The target was a nuclear transport factor 2 family protein from Mycobacteriales, or possibly one domain of it.

Target sequence: MTSTDSPRVAVARAYLESLISHEPSAVRLTADAMRFENGERLGSSGPEILESLATGEQYKPLREIRDLRWHEWDSNVVARYLLDLETPEAVIATIRITEHFLIPDDAIAAITVVFEPFDGSGD

Starting nanobody, numbered sequentially along the chain: QVQLQESGGGLVEAGGSLRLSCLGSGLVERLLFFGWFRQAPGKEREFVASIETVSGKTNYADSVKGRFTISRDNAKNTVYLQMSSLKPEDTAVYYCAGPLRIVDWVWGQGTQVTVSS

Every structure and every effect on binding described here came from computation, and none was measured.

The first design made the change V103S, which was predicted to be beneficial for binding relative to the starting nanobody. V103, in the binder's CDR3, had rested against the target's Q58. Serine kept that contact and added a hydrogen bond to the target's E37. A small hydroxyl group can donate a hydrogen bond to a glutamate where valine offers only hydrocarbon, and this probably accounted for the gain. The design became the running best.

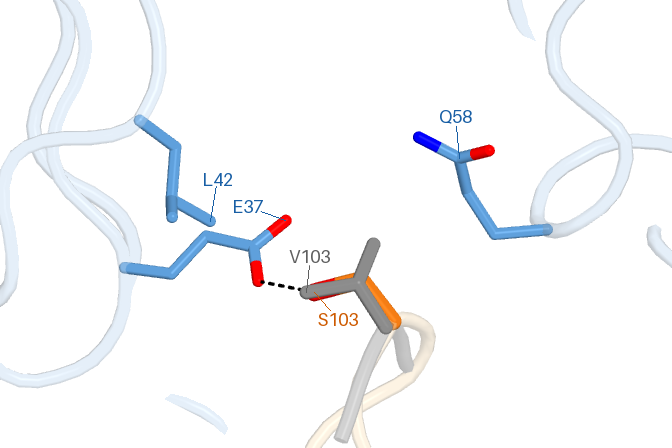
V103S near the target's E37, L42 and Q58, with the old side chain in gray, the new one in orange and target residues in blue. Each close-up shows one of several predicted models, with close polar atoms joined by dashes; a bond that most other predictions lack is treated as absent in the text.

With F33W/I102L added, the binder was expected to bind far worse than the running best. F33, in CDR1, had lain against the target's L85, I92 and A93, while I102, in CDR3, had touched the target's Q58 and F115. The new design could not be placed reliably on the target, so there were no new contacts to compare. Both changes preserved hydrophobic character while altering shape, but the loss could not be assigned to either one. Neither was kept.

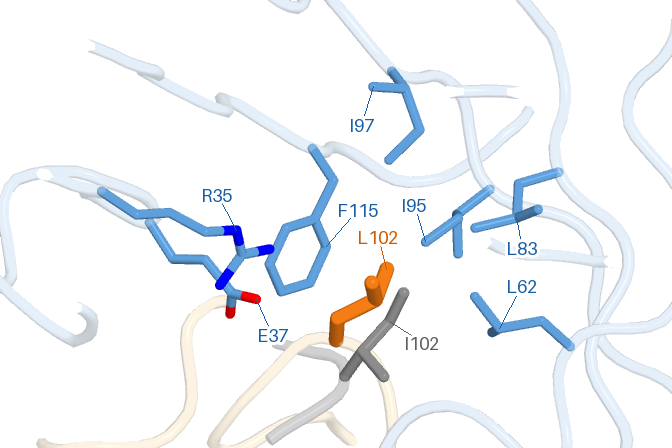
The I102L change, with the target's E37, L62, L83, I95 and F115 among the residues around it.

With I102H in place, the modelled binder held the target far less well. Isoleucine's contacts with the target's Q58 and F115 gave way to an uncertain placement of the whole binder. Histidine is flatter and more polar than isoleucine, but without a dependable structure it was unclear whether either property was responsible. The result applied to histidine in this particular binder, and the running best still carried V103S alone.

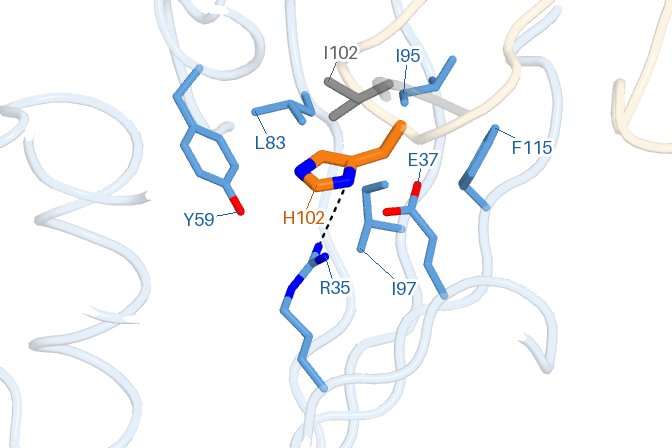
I102H, drawn with target residues including R35, E37, Y59, I97 and F115.

The design carrying K57R/I102Y underperformed the running best in predicted binding. K57, in CDR2, had made no consistent contact, whereas arginine formed a hydrogen bond to the target's T94 and a salt bridge with its D123. Tyrosine at binder position 102 kept the contacts with the target's Q58 and F115 and also reached its Y59, L62, L83 and I95. However, the hydrogen bond from the binder's S103 to the target's E37 disappeared. The larger ring may have displaced its neighbour, though the two changes were not tested separately. Extra contacts had not added up to a better design, and both changes were dropped.

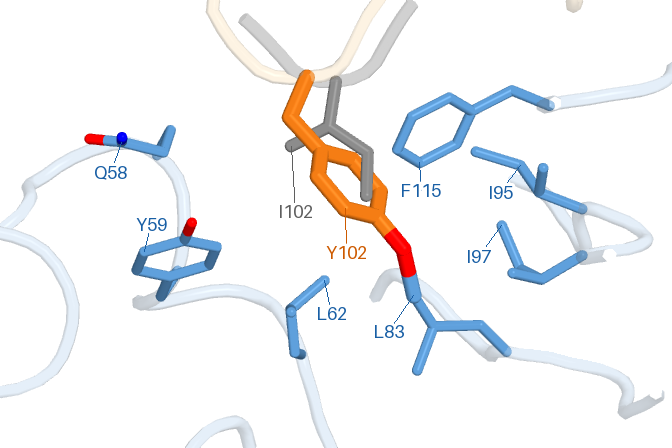
The I102Y change among the target's Q58, Y59, L62, L83, I95 and F115.

When P99F was made, predicted binding went up. P99, in CDR3, had no lasting contact with the target, but phenylalanine settled against the target's L85, I95 and F115. These nonpolar side chains suit an aromatic ring, which probably covered surface that proline could not reach. Elsewhere, the binder's F33 gained contact with the target's I95, and although S103 let go of the target's Q58, two backbone-mediated hydrogen bonds formed to the target's E37, from R101 and S103. Removing proline may also have let the loop adjust. The running best now carried V103S/P99F.

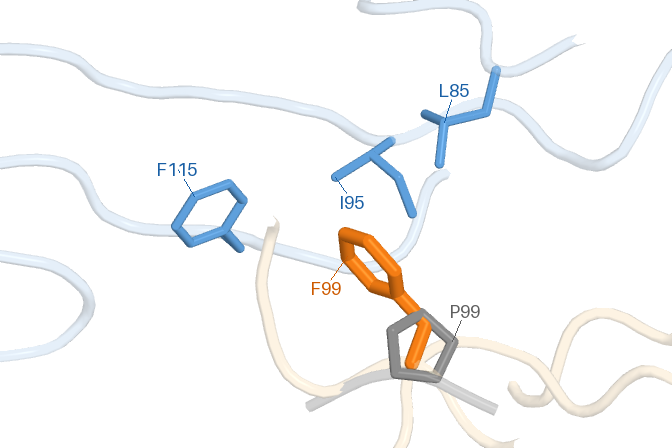
P99F beside the target's L85, I95 and F115.

F99D was predicted to be strongly detrimental to binding, relative to the running best. The ring that had met the target's L85, I95 and F115 was replaced by a short, charged side chain, and no trustworthy complex emerged. Burying a carboxylate among nonpolar groups costs it its surrounding water and offers no partner in return. Together with the proline result, this suggested that the site rewarded a large hydrophobic residue. F99 stayed.

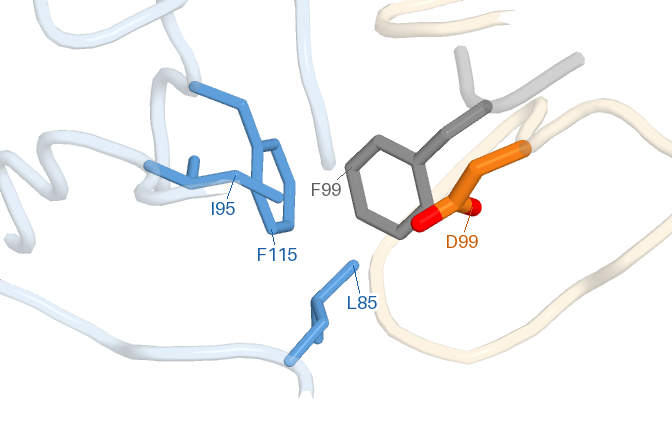
F99D with the target's L85, I95 and F115.

Once L32R was made, the binder was expected to bind much worse. L32, in CDR1, had nestled against the target's I95, F115, E116 and P117. Arginine gave up that packing and made only a hydrogen bond to the backbone of the target's F115. The binder's I102 gained a backbone hydrogen bond to the target's E37, but R101 lost its bond to that residue's backbone, and V54 and I102 lost contact with the target's D119 and L62, respectively. A long, charged side chain seemed a poor substitute for leucine on this largely nonpolar surface, and leucine was retained.

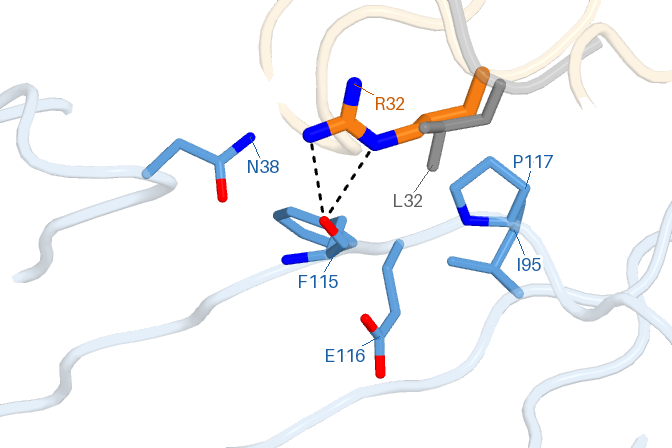
L32R alongside the target's N38, I95, F115, E116 and P117.

With E52L in place, the binder plausibly bound far worse, according to the prediction. E52, in CDR2, had touched the target's A93 and formed a hydrogen bond with the backbone of its T94. Leucine, whose side chain cannot form hydrogen bonds, met the target's D119 instead. The binder's V54 lost the target's P117 and D119, and R101 lost its hydrogen bond to the E37 backbone. New contacts appeared from the binder's R30 and F37 to the target's E40 and I92, while the binder's E46 came near the like-charged E89 of the target. Such scattered differences suggested that the binder had shifted after losing an anchor. The change was discarded.

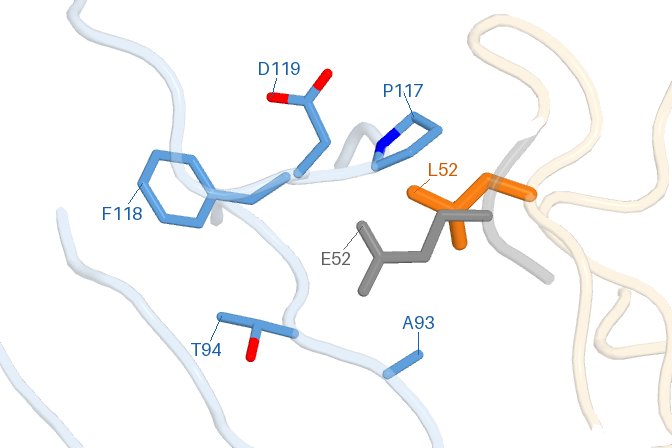
E52L with the target's A93, T94, P117, F118 and D119.

The binder carrying S55M fell short of the running best in computed binding. Serine at this CDR2 position had touched the target's D119, and methionine did the same, so the contacts did not explain the decline. A longer nonpolar side chain may simply have had little to gain beside an acidic loop residue. S55 was kept.

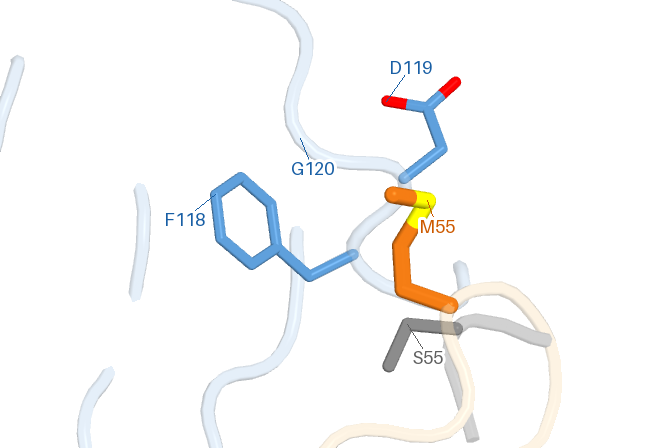
S55M next to the target's F118, D119 and G120.

Making R101Y sent predicted binding sharply down. R101, in CDR3, had formed salt bridges with the target's E37 and E40, donated a hydrogen bond to the E37 backbone and leaned on the target's F115. Tyrosine still touched both glutamates but lost the rest. The binder's I102 picked up a backbone hydrogen bond to the target's E37, while V54 lost the target's D119. A neutral ring could not balance the acidic pair, which was probably a major part of the cost. The running best was unchanged.

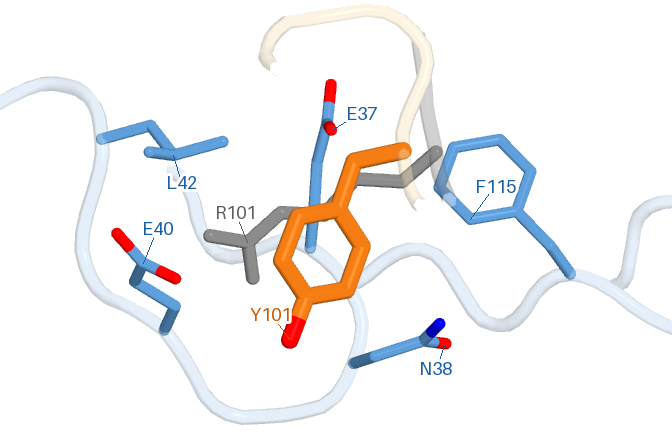
R101Y among the target's E37, N38, E40, L42 and F115.

L32D was judged by the prediction to be highly detrimental to binding. Where leucine had fitted against the target's I95, F115, E116 and P117, aspartate left the binder with no well-defined position on the target. Charges of both signs had now fared badly here, which pointed to the loss of hydrophobic packing as the shared cause. L32 remained.

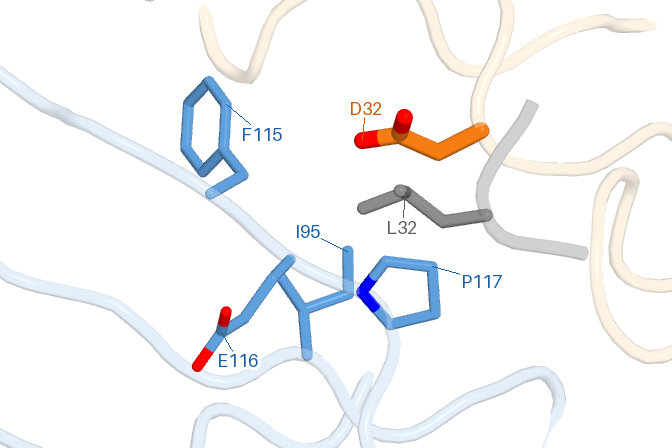
L32D with the target's I95, F115, E116 and P117.

If R101L was made, the binder was predicted to bind worse. Leucine touched the target's E37, N38, E40 and F115, and the binder's I102 again gained a backbone hydrogen bond to E37, but arginine's salt bridges and its own hydrogen bond were gone. The decline was milder than with tyrosine, perhaps because leucine preserved the contact with the target's F115. Arginine appeared to serve twice, packing with its hydrocarbon stem and pairing with the glutamates through its charged tip. It was retained.

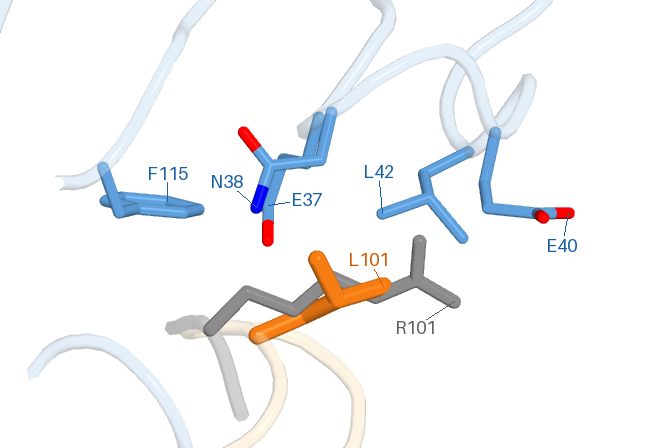
R101L among the target's E37, N38, E40, L42 and F115.

With I102H/D104E in place, the modelled binder plausibly bound better. By now I102 was touching the target's Q58, Y59, L62 and F115, and histidine met the same residues. D104, also in CDR3, had made no regular contact, whereas glutamate came close to the target's E40, a like charge. The binder's R101 also lost its hydrogen bond to the backbone of the target's E37. These contacts did not explain the gain. I102H had fared very poorly earlier, without F99 or E104, so its effect apparently depended on its neighbours, and neither change could be credited alone. Both entered the running best.

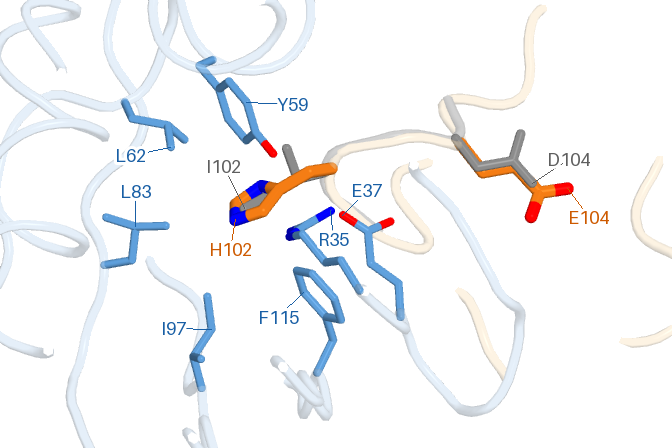
I102H/D104E, with target residues including R35, E37, Y59, L62 and F115.

The design carrying F33V trailed the running best by a wide margin in predicted binding. F33 had spanned the target's L85, I92, A93 and I95, and with valine the complex could no longer be modelled with confidence. Valine is hydrophobic too, but it was probably too short to cover this stretch of the target's strands. F33 was kept.

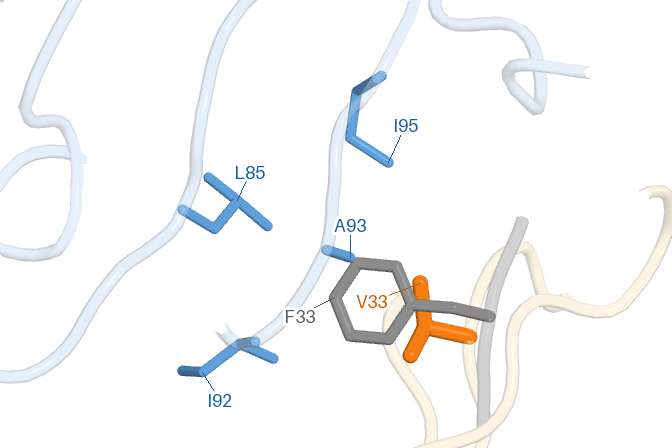
F33V facing the target's L85, I92, A93 and I95.

When N59Y was made in the binder, predicted binding rose. N59, in CDR2, had touched the target's V91 and formed a hydrogen bond with the backbone of its I92. Tyrosine gave up that bond and lay along the target's V91, I92 and A93. The binder's F47 also gained contact with the target's T87, and S55 formed a backbone-to-backbone hydrogen bond with the target's F118, although the binder's E46 approached the like-charged E89 of the target. Broader coverage of a nonpolar strand seemed to outweigh the lost hydrogen bond. This design became the running best.

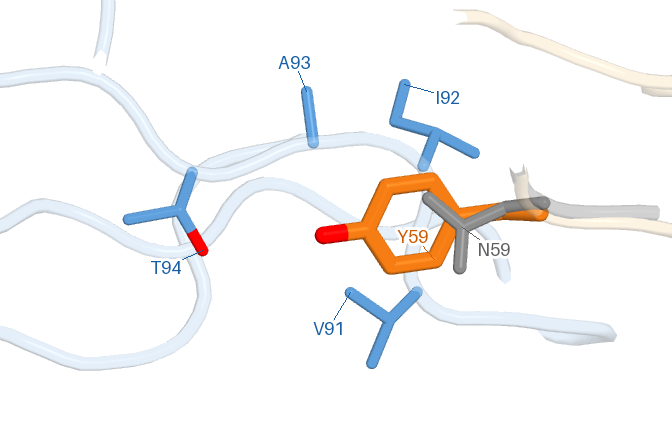
N59Y beside the target's V91, I92, A93 and T94.

L32R, applied to this running best, was predicted to be strongly detrimental to binding. Leucine had still been seated against the target's I95, F115, E116 and P117, and with arginine no reliable arrangement of the two proteins was found. The changes gathered since the earlier L32R design had evidently not made the site more tolerant of charge. Leucine stayed.

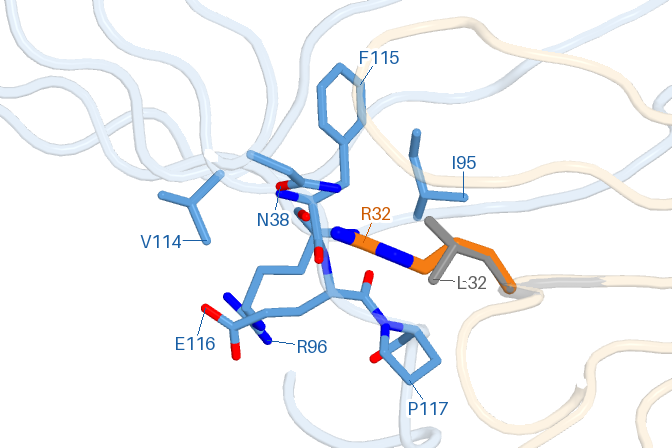
L32R, laid onto the earlier design's pose, with target residues including I95, F115, E116 and P117.

The best design overall carried N59Y/P99F/I102H/V103S/D104E. It was predicted to bind far better than the starting nanobody, and its interface was modelled with confidence.

Final sequence: QVQLQESGGGLVEAGGSLRLSCLGSGLVERLLFFGWFRQAPGKEREFVASIETVSGKTYYADSVKGRFTISRDNAKNTVYLQMSSLKPEDTAVYYCAGFLRHSEWVWGQGTQVTVSS

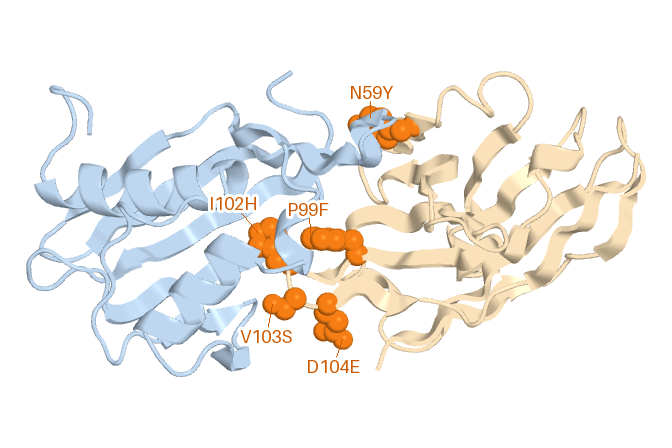
The whole final complex, with the target in pale blue, the binder in pale orange and the side chains that differ from the start as orange spheres.

Taken together, the predictions favored a binder that covered the target's nonpolar surface around L85, I92, A93, I95 and F115. That meant leucine at binder position 32 and phenylalanine at 33 and 99, with tyrosine at 59 extending the cover along the target's V91 to A93. They also favored well-placed polar partners: arginine at binder position 101 for the target's E37 and E40, serine at 103 for its E37, and glutamate at 52 for its T94 backbone. Serine was preferred to methionine at 55, and histidine at 102 was favored only in a binder that also had F99 and E104. The things to avoid, by these predictions, were a charge at binder position 32 or 99, a small side chain at 33, the loss of the positive charge at 101, and the loss of the hydrogen-bonding side chain at 52.